# Redesigning a nanobody against a Stenotrophomonas DUF1488 protein

The target is a DUF1488 domain-containing protein from Stenotrophomonas. The site spans a helical face, neighbouring strands and nearby loops.

Target sequence: MSEEWIIQIQGYIRRGDARIAAEVCVSTPESVAGETEYRCRVRLSPFWGREVEIAGMDSQQAEKLATDFAKSIIGDELLEDEAGQRIQW

Starting nanobody: QVQLVESGGGLVQPGGSLRLSCAASGSNIGLSIMGWYRQAPGKQRELVAHIFPRGYTTYADSVKGRFTISRDNAKNTVYLQMNSLKPEDTAVYYCNEQRFEISEDDDIYHNSEISWGQGTQVTVSS

The predicted pose of the binder on its target:
């Protein structure tokens, strides 16, 4: 598994008047043999209870697909930092 | 076993439209990342579009505004509506499904499973 993250966000999402802690992490792409798919690990608390691997045909595609997967799960939610400012990612 | 069967390809003039279909069996596409890829002669296979389980869609820059990916979960089928076709869109179009393994262990997720269709030819020629 990669020791590096291309996205590593600790923030909040709004639920009515409350804010819920949220985590968005996407790893750097890794290949098993350098001849096959590249894979990114994706962690999306609290939206997705477990880490998932997302594969692409090359490292750039794996990265994009994993990032797009994260966006698809989070949807229209606005991630905010502790000060309440929007985190763009 | 998962099978993906593409259809709807053909010959069309520049500016024309085609709708590709990908019928899936052996899986529930509503729980998968579904995609369309294409490969032109002498080129590498490239991403065209994806649709995610919750309906989020993404497109390659070269097709934005012209192509639309959609799905019908009741028919277990994903579509690619291709409008304003250009000669550069000539390629074999492949359906792709990336399914997620659901682990019974809290500690470890399994790799996703990937399936490809056999492709359908799209030719855009004057």
């Amino acid at each position: 598994m990669s020791e590096e993250w291309i996205i590593q966000i600790q923030g909040y999402i709004r639920r009515g008047d409350a804010r819920i802690a949220a985590e968005v992490c996407v790893s750097t792409p890794e290949s098993v043999a350098g001849e096959t798919e590249y894979r990114c690990r994706v962690r999306l608390s609290p939206f997705w209870g477990r880490e998932v691997e997302i594969a692409g045909m090359d490292s750039q595609q794996a990265e994009k697909l994993a990032t797009d997967f994260a966006k698809s799960i989070i949807g229209d939610e606005l991630l905010e930092d502790e000060a309440g400012q929007r985190i763009q990612w | 076993q998962v099978q993906l069967v593409e259809s709807g390809g053909g010959l069309v003039q520049p500016g024309g439209s085609l709708r590709l279909s990908c019928a899936a069996s052996g899986s529930n596409i509503g729980l998968s990342i579904m995609g369309w890829y294409r490969q032109a002669p002498g080129k590498q296979r490239e991403l065209v579009a994806h649709i995610f389980p919750r309906g989020y869609t993404t497109y390659a820059d070269s097709v934005k505004g012209r192509f639309t990916i959609s799905r019908d979960n009741a028919k277990n089928t994903v579509y690619l509506q291709m409008n304003s076709l250009k000669p550069e869109d000539t390629a074999v179009y492949y359906c792709n499904e990336q399914r997620f393994e659901i682990s019974e262990d809290d500690d470890i997720y399994h790799n996703s499973e990937i399936s490809w269709g056999q492709g359908t030819q799209v030719t855009v020629s004057s």

Every structure and binding effect described here is computed, not measured. Residues are numbered sequentially along each chain, without an antibody numbering scheme. Each design is compared with its parent, the best design so far, and mutations carry forward only when their design becomes the new parent.

## Y109D

Problem: In the binder's CDR3 loop, Y109 rests against target E51 and V52. What happens when it becomes aspartate?

Solution: The mutation is predicted to be advantageous, and this design becomes the parent. D109 makes no lasting contact with the target, so the contacts do not explain the gain.

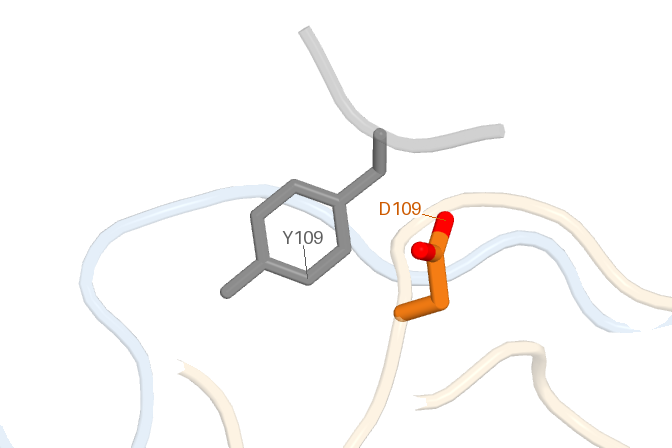
Y109D, with the old side chain gray and the new one orange; target residues, blue in these close-ups, are too distant to appear here. Only one of the repeated predictions is pictured each time, with dashes for its possible hydrogen bonds; the description keeps to bonds found in a majority of the models.

## Q98L and I114L

Problem: CDR3 residue Q98 touches target I54 and A55 and hydrogen-bonds to the A55 backbone. Binder I114 also touches A55. How do two leucines fare?

Solution: The modelled interaction gets much weaker. L98 keeps the packing but cannot form the hydrogen bond, L114 only grazes target E37, G56 and M57, and binder F100 leaves target V52. The missing bond is a plausible cause, though neither mutation is tested alone.

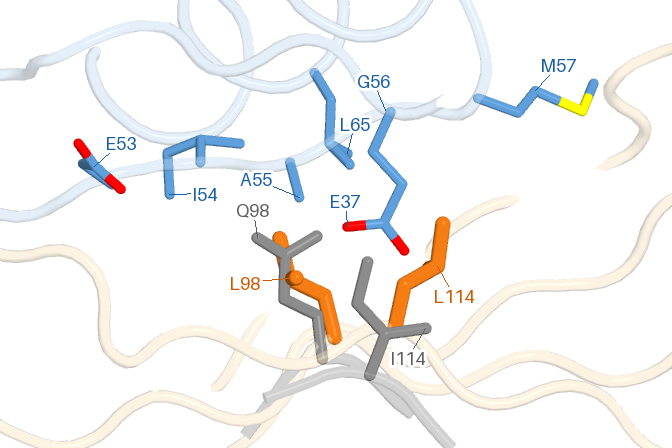
Q98L and I114L beside target residues including I54, A55, G56 and M57.

## Y56R and E113I

Problem: Y56 in CDR2 lies against target D68 and S72, while E113 in CDR3 has no stable partner. What do arginine at 56 and isoleucine at 113 do?

Solution: The pair is expected to help, and both join Y109D in the parent. R56 forms a salt bridge with target D68, reaches K71 and stays against S72. The backbones of binder R56 and P53 now hydrogen-bond to S72, although some packing on target L65 and M57 is lost. Since I113 remains unengaged, the charge pairing is the likelier source of the gain.

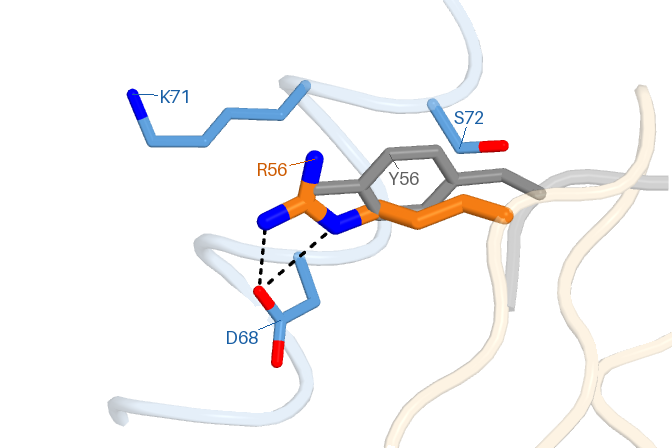
Y56R with target D68, K71 and S72.

## L31I and H110F

Problem: L31 in CDR1 brushes target W48, and H110 in CDR3 brushes target E53. What follows from making them isoleucine and phenylalanine?

Solution: Together they are predicted to be damaging. I31 has no lasting contact, while F110 meets target V52 and forms backbone hydrogen bonds with E51 and E53. Among other shifts, binder I33 trades target I54 for L65, and binder P53 loses target F69 and S72. This design cannot separate the two mutations' effects.

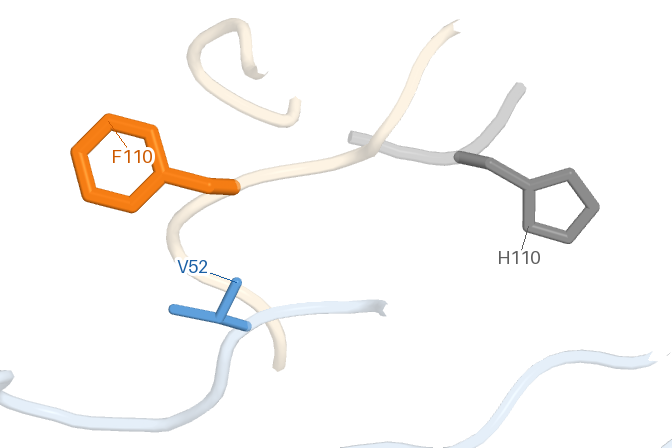
H110F next to target V52.

## H110F

Problem: Binder H110 makes only glancing contact with target E53. What does phenylalanine do on its own?

Solution: It is expected to hurt. F110 again pairs with the backbone of target E51 and E53 and touches V52. The binder gains packing on target M57, Q61 and L65, but its I33 loses target I54 and its P53 loses F69 and S72. The larger ring may favor a less suitable seating of CDR3.

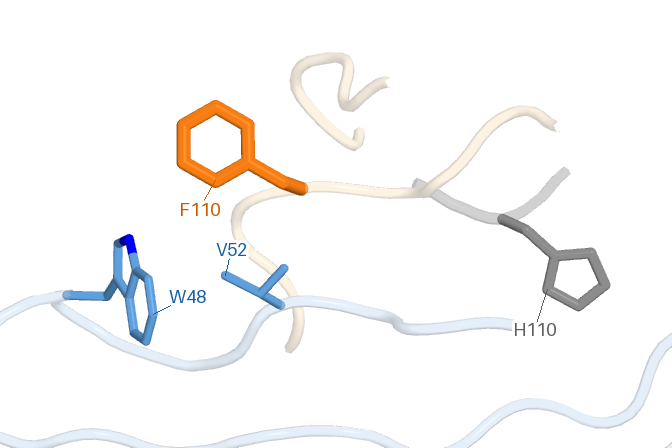
H110F with target W48 and V52.

## R56Y

Problem: Binder R56 contacts target D68, K71 and S72, with a salt bridge to D68. What if tyrosine returns while binder I113 stays?

Solution: The reversal is predicted to be very harmful. Y56 still touches D68 and S72, but the salt bridge, the K71 contact and both backbone bonds to S72 disappear. This isolates the value of arginine, probably because its long, positive side chain suits the acidic D68.

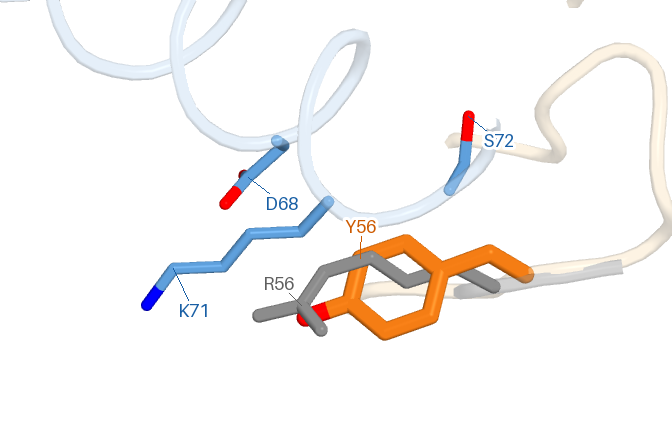
R56Y with target D68, K71 and S72.

## H110F and I114T

Problem: Binder H110 skims target E53, and binder I114 skims target E37 and A55. How does phenylalanine at 110 combine with threonine at 114?

Solution: The modelled interaction weakens sharply. F110 lies against target W48 and V52, and T114 hydrogen-bonds to target E37, but binder R56 loses its salt bridge to D68. The drop exceeds that of H110F alone, suggesting that threonine adds a cost in this setting.

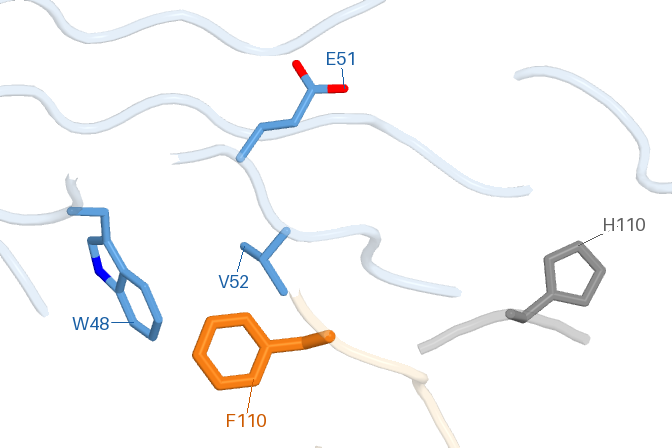
H110F with target W48, E51 and V52.

## H110Y

Problem: Tyrosine offers an aromatic ring with a polar hydroxyl. How does it compare with binder H110, which lightly touches target E53?

Solution: The mutation is predicted to be harmful. Y110 meets target V52 and pairs with the backbone of E51 and E53, while binder R56 sits close to the similarly charged target K71. Binder I33 and P53 keep their contacts, so those losses cannot be the whole explanation for larger rings faring poorly here.

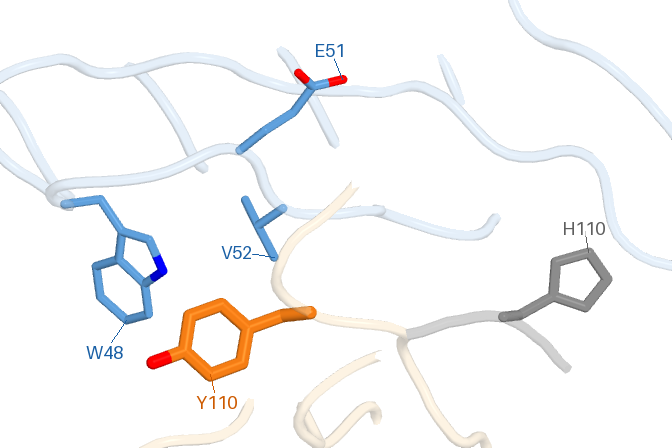
H110Y with target W48, E51 and V52.

## H110Y and I114D

Problem: Binder H110 just reaches target E53, as binder I114 does E37 and A55. What happens with tyrosine at 110 and aspartate at 114?

Solution: This pair is expected to hurt badly. No reliable binding pose emerges, so new contacts cannot be read. Aspartate might be repelled by target E37, but that is conjecture.

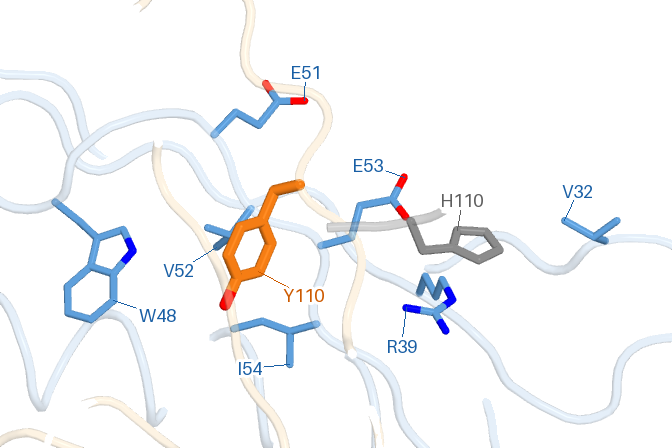
H110Y laid onto the parent's pose, near target residues including R39, W48, V52 and E53.

## I102R and H110F

Problem: In CDR3, I102 has no regular target contact and H110 grazes target E53. What comes of arginine at 102 with phenylalanine at 110?

Solution: The modelled interaction gets weaker. R102 finds no partner, while F110 touches target W48 and V52 and bonds to the E53 backbone. Binder I33 and P53 lose the same contacts as with H110F alone, which probably accounts for the result.

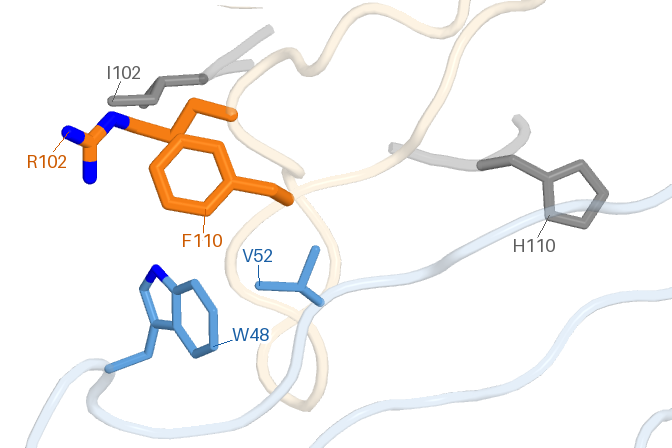
H110F and I102R, with target W48 and V52.

## E104P and H110F

Problem: CDR3 residue E104 holds no steady contact, and H110 brushes target E53. How does a backbone-restricting proline at 104 work alongside H110F?

Solution: The design is predicted to be damaging. P104 stays unengaged, F110 meets target W48 and V52, and CDR3 gains backbone bonds to target E51 and E53. The familiar losses at binder I33 and P53 recur, suggesting that proline does little to offset phenylalanine.

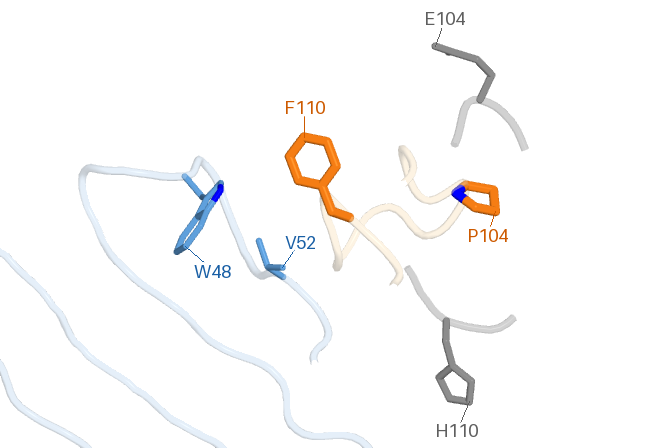
H110F and E104P, with target W48 and V52.

## R54I

Problem: R54 in CDR2 leans on target I73 and hydrogen-bonds to its backbone. What does isoleucine do in its place?

Solution: The modelled interaction becomes far weaker. The new side chain still touches I73 but cannot donate a hydrogen bond. Binder P53 also loses target F69 and S72, and binder R56 loses its packing against D68. The arginine's bond may help hold CDR2 against the helix.

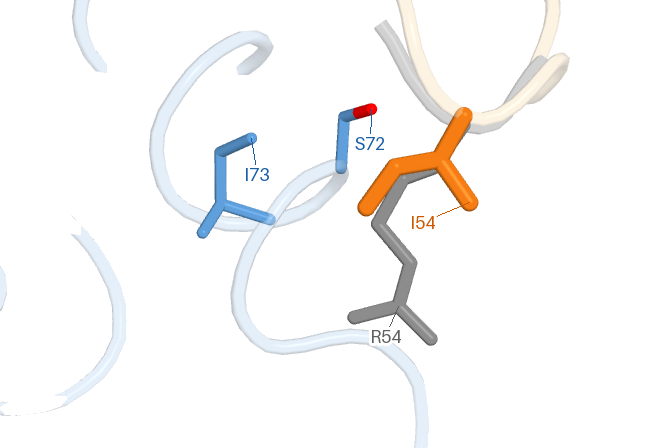
R54I with target S72 and I73.

## S112N

Problem: S112 in CDR3 hydrogen-bonds to target R39 and to the backbone of E53. How does asparagine, also polar but larger, perform?

Solution: It is predicted to be highly damaging. N112 keeps the E53 bond but loses R39, and binder R56 loses its backbone bond to target S72. Serine's compact hydroxyl seems better sized to serve both partners.

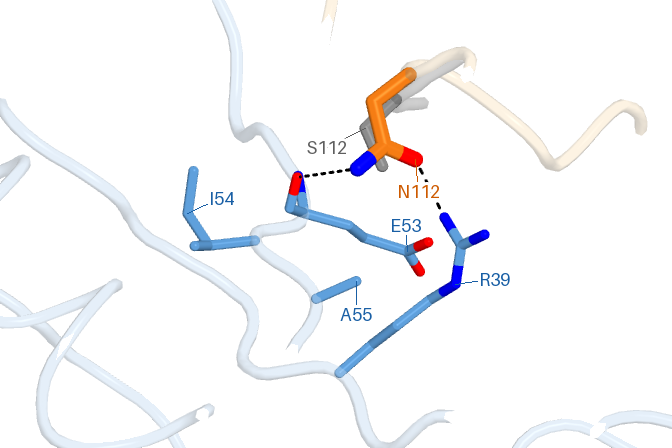
S112N with target R39, E53, I54 and A55.

## P53D

Problem: P53 in CDR2 sits against target F69, and its backbone bonds to target S72. What is the effect of aspartate here?

Solution: The mutation is expected to hurt greatly, and the model cannot place the binder with confidence. A charge beside the nonpolar F69 is likely costly, and removing proline may also loosen the loop.

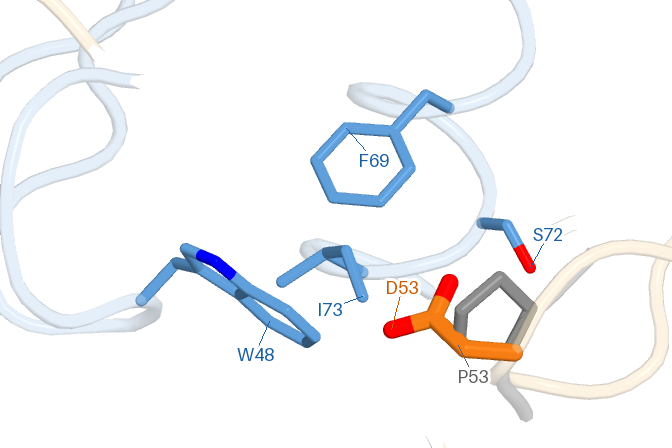
P53D laid onto the parent's pose, with target W48, F69, S72 and I73.

## I33F

Problem: I33 in CDR1 nestles against target I54 and F69. How does a bigger hydrophobic residue, phenylalanine, fare?

Solution: It is predicted to be severely harmful. There is no dependable pose to inspect, but the rigid ring may be too bulky for the space isoleucine fills.

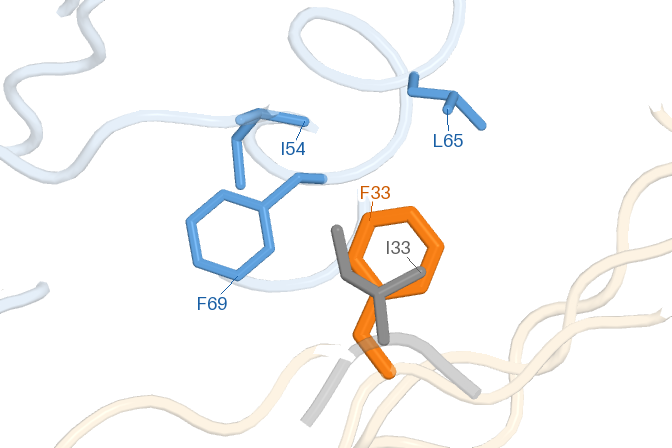
I33F with target I54, L65 and F69.

## R56G and I102R

Problem: Binder R56 pairs with target D68 and touches K71 and S72, while binder I102 has no consistent contact. What if 56 becomes glycine and 102 arginine?

Solution: The modelled interaction gets much weaker. G56 retains only the backbone bond to S72, and R102 lies against target R50, putting two positive charges together. The lost salt bridge fits the R56Y result, although repulsion may contribute too.

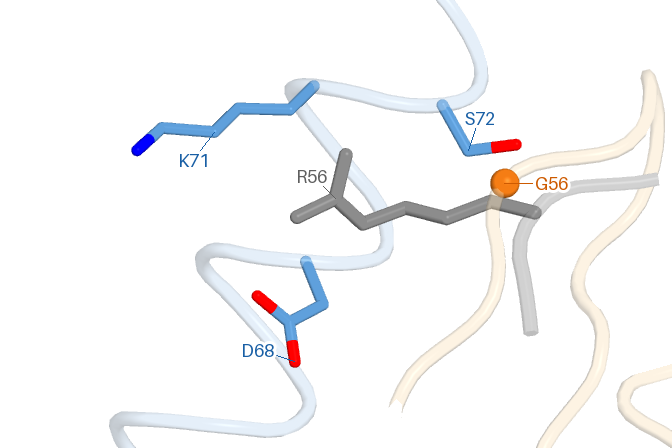
R56G with target D68, K71 and S72.

## N28D and H110F

Problem: N28 in CDR1 has no stable target partner, and binder H110 skims target E53. What does aspartate at 28 do together with phenylalanine at 110?

Solution: The combination is predicted to be harmful. D28 makes no lasting contact, while F110 touches target W48 and V52 and bonds to the E53 backbone. Binder I33 and P53 shed contacts as with H110F alone, again pointing to phenylalanine.

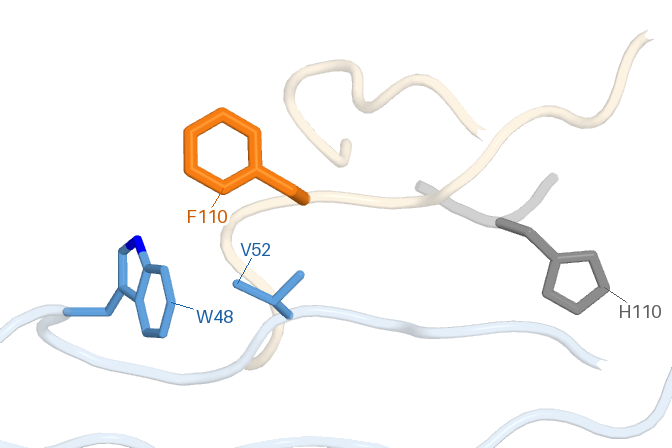
H110F beside target W48 and V52.

## The final design: Y56R, Y109D and E113I

The best design carries Y56R, Y109D and E113I. Its modelled interaction is much stronger than that of the starting nanobody, and its interface is predicted with moderate confidence.

Final sequence: QVQLVESGGGLVQPGGSLRLSCAASGSNIGLSIMGWYRQAPGKQRELVAHIFPRGRTTYADSVKGRFTISRDNAKNTVYLQMNSLKPEDTAVYYCNEQRFEISEDDDIDHNSIISWGQGTQVTVSS

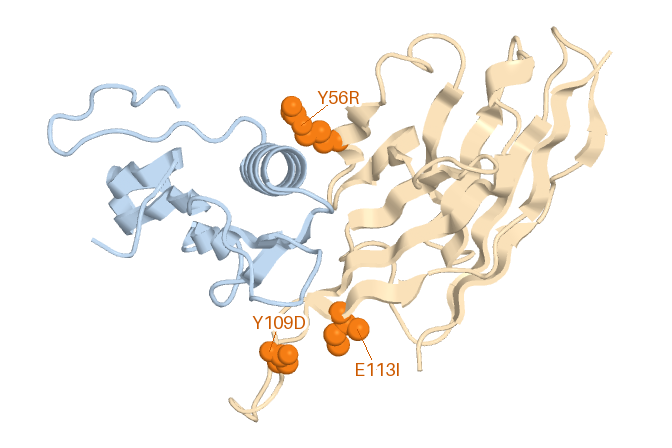
The final complex, with the target pale blue, the binder pale orange, and the side chains from Y56R, Y109D and E113I as orange spheres.

## What this target wants from a binder

Along the target's helix, the predictions favor a CDR2 with arginine at 56 to pair with target D68, arginine at 54 to bond to the I73 backbone, and proline at 53 against F69. Binder H50, F52 and T58 also line this helix, though none is varied.

At the hydrophobic patch around target I54 and F69, they favor isoleucine over phenylalanine at binder position 33, with the untested F100 sharing that surface. Along the strands, they favor a small hydrogen-bonding serine at binder 112 and probably glutamine at 98. Binder D109 is preferred to tyrosine for reasons the contacts do not reveal, and I113 has no demonstrated benefit of its own.

The predictions argue against phenylalanine or tyrosine at binder 110, even when these add contacts, against aspartate at 53, and against giving up the polar bonds at 54, 56 and 112. Replacing binder I114 also looks risky, although it is only ever changed alongside another residue.